The target is a bacterial toxin, possibly a single domain of a larger protein, and the binder is a nanobody, numbered here sequentially along its chain.

Target sequence: MPEILIRPRAREDLKAIWRYTLRQWGERQADLYLQQLDHGIRSLADFPELGVPCDQIRAGYRKLHVNRHLIFYRRDDSRVEIVRVLHQAMDIESHL

Starting nanobody: QVQLQESGGGLVEAGGSLRLSCLGSGLISNFGALGWFRQAPGKEREFVASILSIGDTTNYADSVKGRFTISRDNAKNTVYLQMSSLKPEDTAVYYCAGPRQGRPTVWGQGTQVTVSS

The predicted pose of the binder on its target:
């Protein structure tokens, strides 16, 4: 089973998403939203090919759409590295 | 031992439509995600579409976005790929696949789609 590595910046992205969701919809909804993101990340560990290749943005990168966010990641022989978790409405080039 | 079996391929004229089915021998709800992939002669297998079990979130390759729709019917234990506005470039063997926790990804045998000009 490939190992998952979450970059520090992606970890901060997840924290920010949790805080925003908590403020808007409360703790239950924030936890459920983060569970969906976690499910997506864990699915990549089992099947890294689930995401859409986005080499035109960054060579070797892939993205997985979960709810309203995009999980940007790359893979190598033994691990999946989560690079960023960005809202789907963001200008990806300026934030990646 | 779970198996996936594709069906619905065939010969179709450009601009036409086909619906592919992926039937599981075990419950497809046990997969965290399922995807469609395709391989044309002499080319590497490429991602087409995927659907996650939670939230019904779908992902599409840019080349098929707006033309193909992936969906899941748990009652029929089937994942579908609805293909419309087909082009000769869509000609390929189409595979469905799903991950298994701690086990190799399950791949179907494939179904041929041929789009004539």
């Amino acid at each position: 089973m490939p190992e998952i590595l979450i970059r520090p910046r992606a970890r901060e992205d997840l924290k920010a998403i949790w805080r925003y969701t908590l403020r808007q919809w409360g703790e239950r909804q924030a936890d459920l939203y983060l569970q969906q993101l976690d499910h997506g990340i864990r699915s990549l560990a089992d099947f890294p090919e689930l995401g859409v290749p986005c080499d035109q943005i960054r060579a070797g990168y892939r993205k997985l759409h979960v709810n309203r966010h995009l999980i940007f990641y790359r893979r190598d022989d033994s691990r999946v590295e989560i690079v960023r978790v960005l809202h789907q409405a963001m200008d990806i080039e300026s934030h990646l | 031992q779970v198996q996936l079996q594709e069906s619905g391929g065939g010969l179709v004229e450009a601009g036409g439509s086909l619906r592919l089915s992926c039937l599981g021998s075990g419950l497809i709800s046990n997969f965290g995600a399922l995807g469609w992939f395709r391989q044309a002669p002499g080319k590497e297998r490429e991602f087409v579409a995927s659907i996650l079990s939670i939230g019904d979130t779908t992902n599409y390759a840019d080349s098929v976005k707006g033309r193909f729709t992936i969906s899941r019917d748990n009652a029929k234990n089937t994942v579908y790929l609805q293909m419309s506005s087909l082009k000769p470039e869509d000609t390929a063997v189409y595979y469905c696949a799903g991950p298994r926790q701690g086990r190799p990804t399950v791949w179907g045998q494939g179904t041929q789609v041929t789009v004539s000009s």

The site spans a helical face of the target, including Q36, H39, S43, D46 and L50, the loop residues F47 and V52, and a strand running from R62 to V66. All structures and binding effects here are model predictions, and experiments might show otherwise.

In the starting design, the nanobody's CDR2 lies along the target strand, CDR1 meets target H39 and L50, and CDR3 and framework residues surround target F47. Mutations always refer to the nanobody.

## Mutant 1: S50L

S50L is predicted to be strongly deleterious. The CDR2 serine hydrogen-bonds to the backbone of target L50, whereas the mutant cannot be placed reliably on the target. Leucine has no hydroxyl to make that bond and probably needs more room than is available.

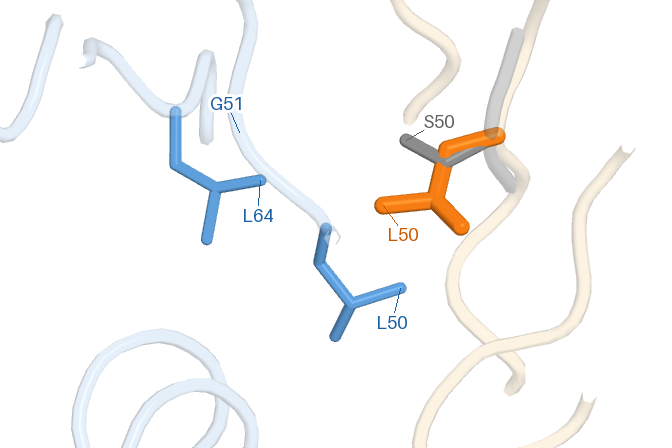
S50L laid onto the earlier pose, with the old side chain gray, the new one orange, and target L50, G51 and L64 blue. These views use one predicted model apiece and draw its polar contacts as dashes; the text counts only contacts that most of the models share.

## Mutant 2: T58V

T58V is predicted to be neutral and is not kept. Threonine and valine, similar in shape, both merely graze target H65, which suggests that the hydroxyl contributes little at this CDR2 position.

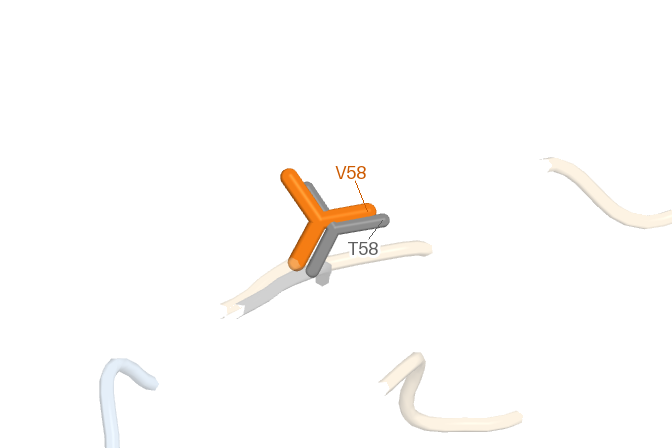
T58V, with no target residue near enough to be drawn.

## Mutant 3: G55N+T105A

G55N+T105A is predicted to boost binding and becomes the best design so far. In CDR2, the glycine only brushes target Q36, while asparagine also reaches lightly toward V66 and N67. In CDR3, alanine rests against target F47 as threonine did. A smaller nonpolar neighbor may suit that ring, but neither mutation can be credited separately.

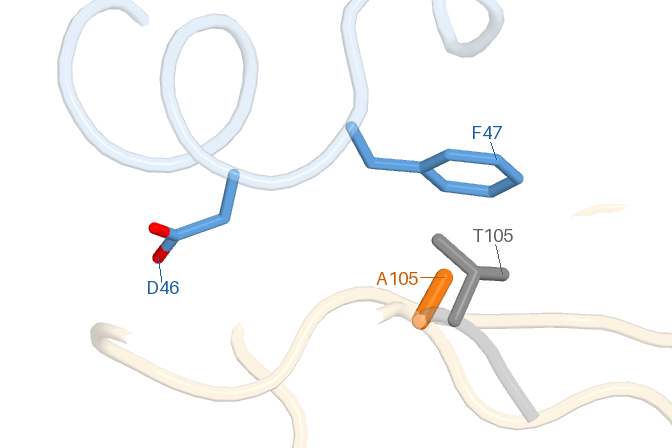
T105A beside target D46 and F47.

## Mutant 4: N59K+G102M

Predicted binding is much weaker with N59K+G102M, and no dependable pose emerges. Before mutation, CDR2 N59 lies against target V52, L64 and H65 and hydrogen-bonds to the H65 backbone, while CDR3 G102 bonds through its own backbone to target D46. Longer side chains could disturb either arrangement.

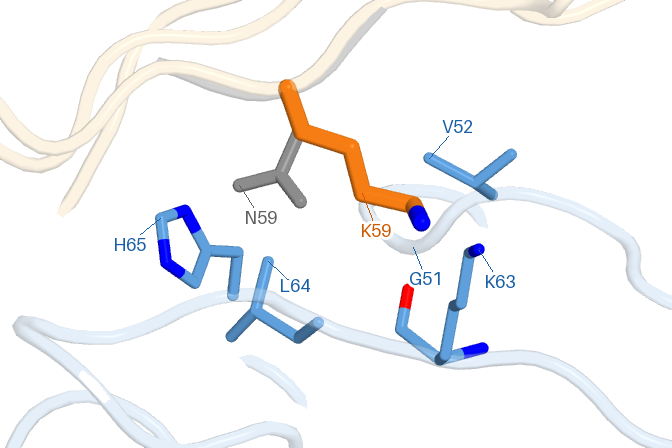
N59K laid onto the earlier pose, near target V52, K63, L64 and H65.

## Mutant 5: P99T

P99T is disfavored by the calculation. Threonine retains the proline's contacts with target D46 and F47, but nanobody L52, over in CDR2, loses its contact with target V66. The proline ring may hold CDR3 in a shape that seats the whole nanobody.

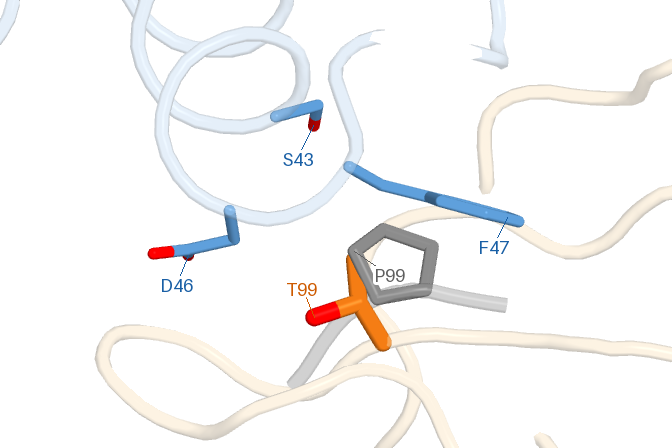
P99T with target S43, D46 and F47.

## Mutant 6: N59L

N59L is predicted to destabilize the complex greatly. The nanobody adopts a different pose, in which the leucine has left target V52, L64 and H65 and only skims P48, E49 and R75. Leucine is close to asparagine in size but lacks its amide, so the hydrogen bond to the H65 backbone probably helps fix the binding orientation.

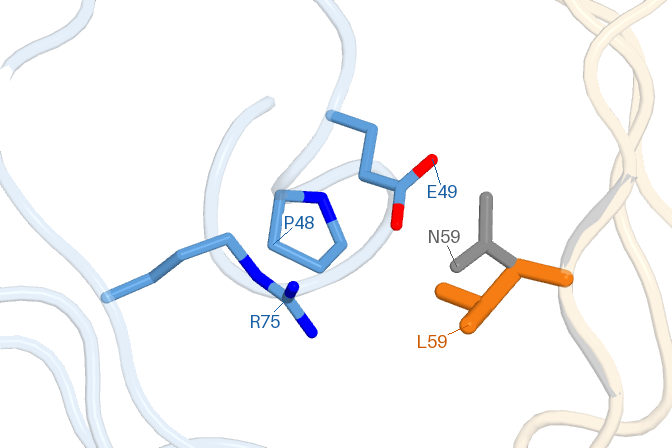
N59L near target P48, E49 and R75, with the old binder laid onto the new pose.

## Mutant 7: A33L+A97L

The calculation strongly disfavors A33L+A97L. Leucine 33 in CDR1 extends the alanine's contact with target L50 to S43 and L64. Leucine 97 in CDR3 keeps target F47 and adds L50, which framework F37 now meets too. However, nanobody G32 loses its backbone hydrogen bond to target H39, so the added bulk may wedge the surfaces out of alignment.

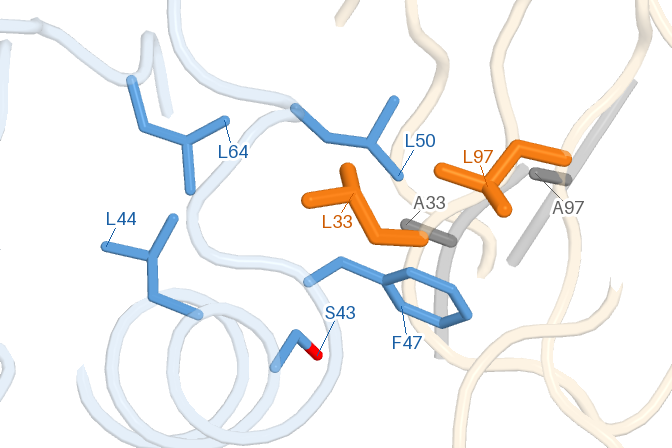
A33L+A97L among target S43, L44, F47, L50 and L64.

## Mutant 8: G32H+G102H

G32H+G102H is predicted to diminish binding. In CDR1, histidine 32 hydrogen-bonds to target H39 and D46 and leans on S43, where glycine offered only a backbone bond to H39. Histidine 102 gives up the glycine's backbone bond to target D46 and makes only glancing contact with it and M1. That loss may outweigh the gains, or either loop may need glycine's flexibility.

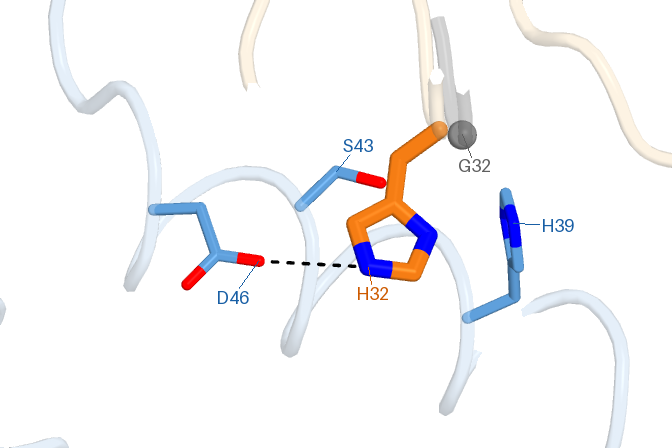
G32H with target H39, S43 and D46.

## Mutant 9: G32Y+N55R

G32Y+N55R is predicted to be deleterious. The tyrosine lies across target H39, G40 and S43, without the glycine's backbone bond. Arginine 55 makes firmer contact with target N67 than asparagine did, but brings a positive charge near target R68.

Elsewhere, nanobody D62 gains a hydrogen bond to target Q56, while nanobody K65 approaches the like-charged target K63. Nanobody I54 and T57 lose contact with target H39 and V66, respectively. Repulsion and looser packing could both contribute.

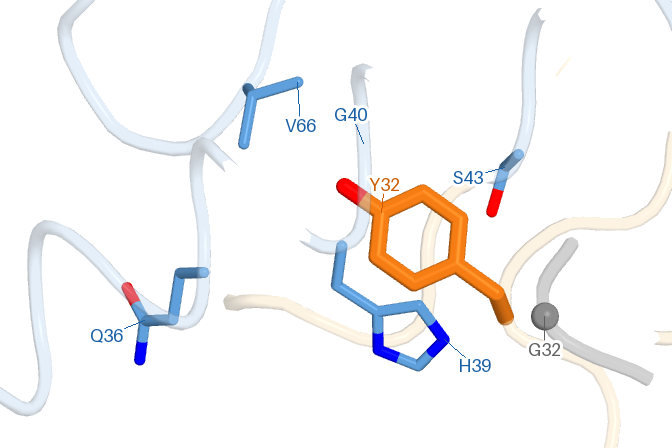
G32Y near target Q36, H39, G40, S43 and V66.

## Mutant 10: P99L

P99L is predicted to diminish binding sharply. The proline sits against target D46 and F47, but with leucine the calculation settles on no trustworthy arrangement. As with threonine, the backbone loses the ring's restraint, and the larger side chain may also crowd the site.

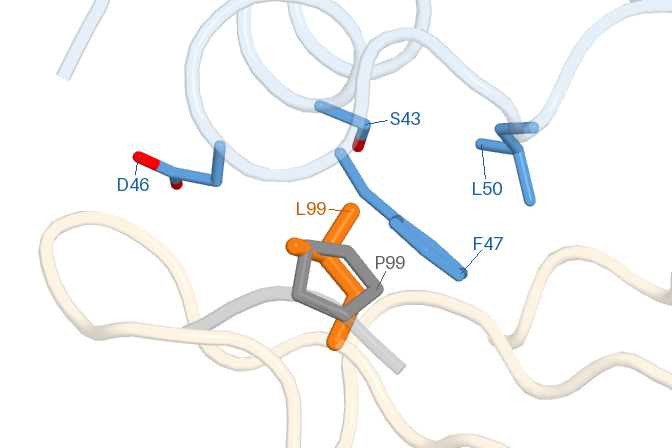
P99L with target S43, D46, F47 and L50.

## Mutant 11: G32Y

G32Y alone gives weaker predicted binding. The backbone bond to target H39 survives, and the ring adds contacts with H39, R42 and S43, so the contacts do not explain the decline. CDR1 may prefer a conformation that glycine adopts most easily, which would also fit the earlier mutants at this position.

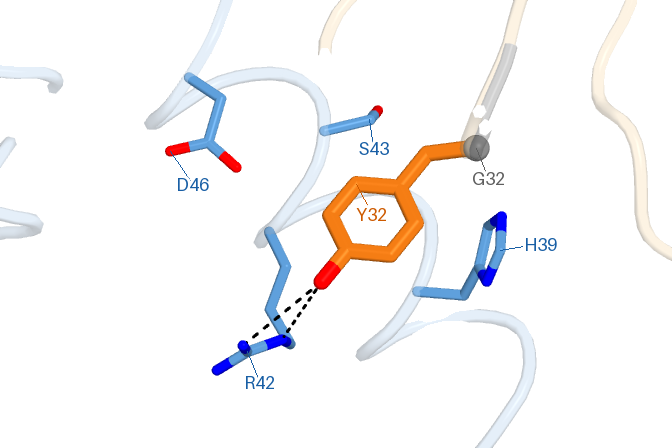
G32Y beside target H39, R42, S43 and D46.

## Mutant 12: A33V+I54V

A33V+I54V is strongly disfavored by the calculation. Valine 33 still meets target L50, and valine 54 in CDR2 still meets Q36 and H39, leaving no evident cause in the contacts. Position 33 may have room only for a very small side chain, but the shortening at 54 could equally be responsible.

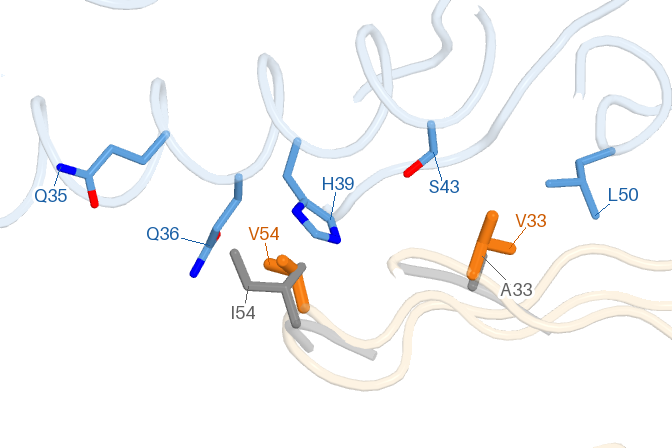
A33V+I54V with target Q35, Q36, H39, S43 and L50.

## Mutant 13: N55R+N59G

N55R+N59G is predicted to be highly destabilizing to the complex. Arginine 55 trades the asparagine's light contacts for one with target L32. Glycine 59 forfeits both the packing and the hydrogen bond at the strand, remaining only marginally in touch with target H65. Nanobody F47, L52 and T57 also lose contact with target P53, V66 and H65, respectively. This fits an anchoring role for N59, although the arginine may share responsibility.

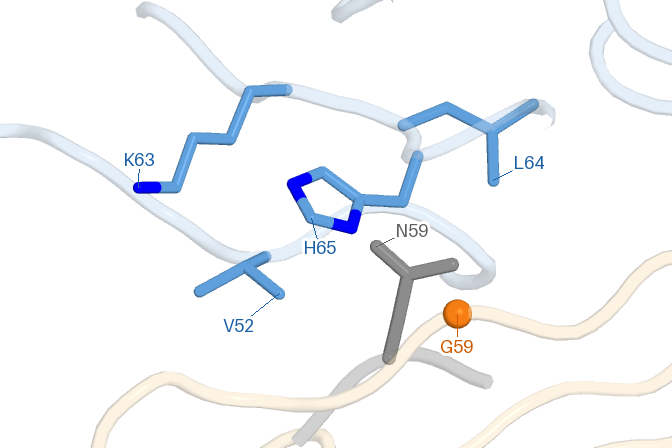
N59G near target V52, K63, L64 and H65.

## Mutant 14: T57S

T57S is predicted to be beneficial and is carried forward in the best design so far. Serine preserves the threonine's contact with target V66 and its hydrogen bond to the N67 backbone, but no longer presses against H65. Nanobody T58 gains a backbone hydrogen bond to target H65, and N55 settles against target Q36. Removing a methyl group plausibly lets CDR2 lie closer to the strand.

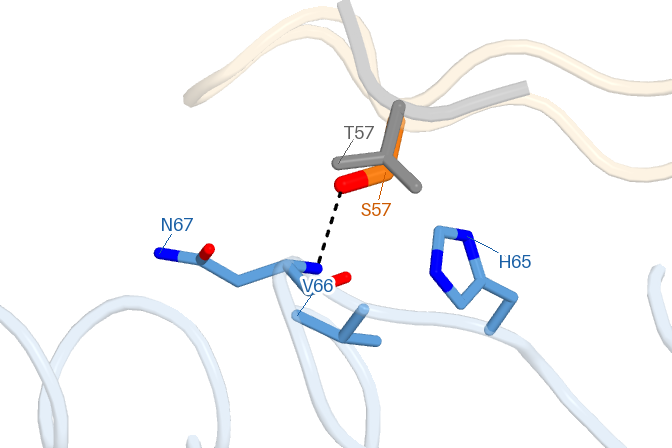
T57S beside target H65, V66 and N67.

## Mutant 15: S53Y+A97I

Predicted binding falls steeply with S53Y+A97I. CDR2 S53 by now only grazes target H39, and tyrosine does no more. Isoleucine 97 meets target F47 just as alanine did. The contacts offer no explanation, though both mutations add bulk that may be hard to accommodate.

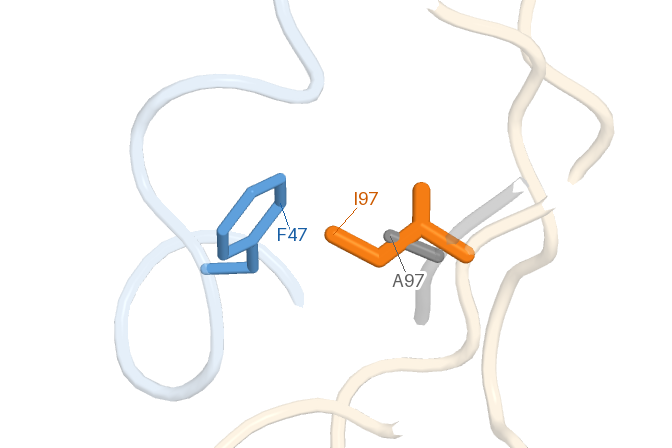
A97I next to target F47.

## Mutant 16: S57H+R100Y

S57H+R100Y is predicted to be markedly deleterious. Histidine 57 keeps the serine's contacts and adds packing against target H65 and N67 and a bond to the H65 backbone. In CDR3, arginine 100 lightly touched target D46, whereas tyrosine finds no consistent partner.

Nanobody N55 exchanges its hydrogen bond and packing at target Q36 for a bond to N67, and nanobody L52 loses target V66. The histidine may displace CDR2, and removing a positive charge near D46 may also be costly.

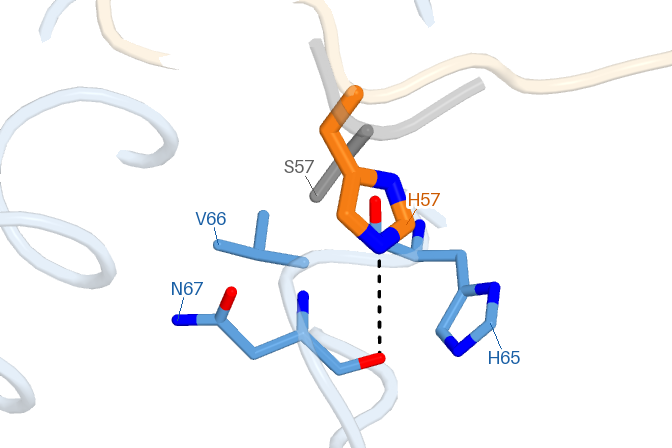
S57H with target H65, V66 and N67.

## The resulting design

The best design overall is G55N+T105A+T57S. Its predicted binding is much stronger than that of the starting nanobody, and its interface is modelled with confidence.

Final nanobody: QVQLQESGGGLVEAGGSLRLSCLGSGLISNFGALGWFRQAPGKEREFVASILSINDSTNYADSVKGRFTISRDNAKNTVYLQMSSLKPEDTAVYYCAGPRQGRPAVWGQGTQVTVSS

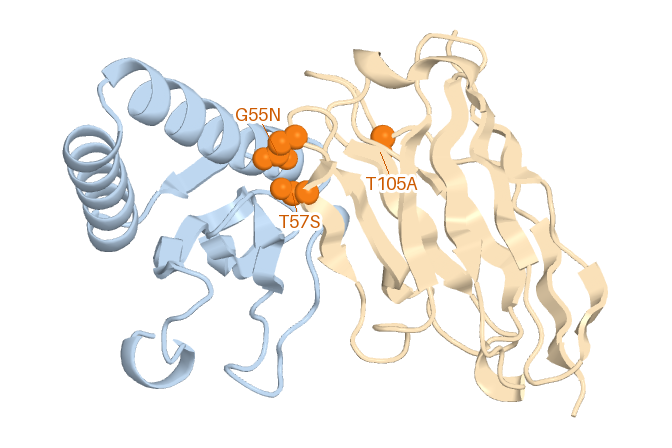
The final complex, with the target pale blue, the nanobody pale orange, and the side chains that differ from the start as orange spheres.

## What the target wants

The predictions favor nonpolar surfaces around target F47 and L50. Nanobody F37, A97, P99, A105 and W107 enclose target F47, while nanobody A33, F47 and P99 meet target L50. Proline is preferred at 99. Alanine is the safest choice at 33 and 97, although larger residues there were tried only in paired mutations.

Along the target's exposed backbone, the predictions favor compact polar side chains: nanobody S50 for target L50, N59 for H65, and S57 for N67. Position 58 bonds through its backbone and tolerates valine. On the helix, nanobody G32 bonds to target H39, I54 covers Q36 and H39, and N55 bonds to Q36.

The calculations argue against leucine in place of the hydrogen-bonding side chains at 50 and 59 and against bulky rings at 32. Less directly, they also argue against arginine at 55 and against replacing G102. Extra contacts repeatedly accompany weaker predicted binding, so a close fit that preserves the hydrogen bonds appears to matter more than added bulk.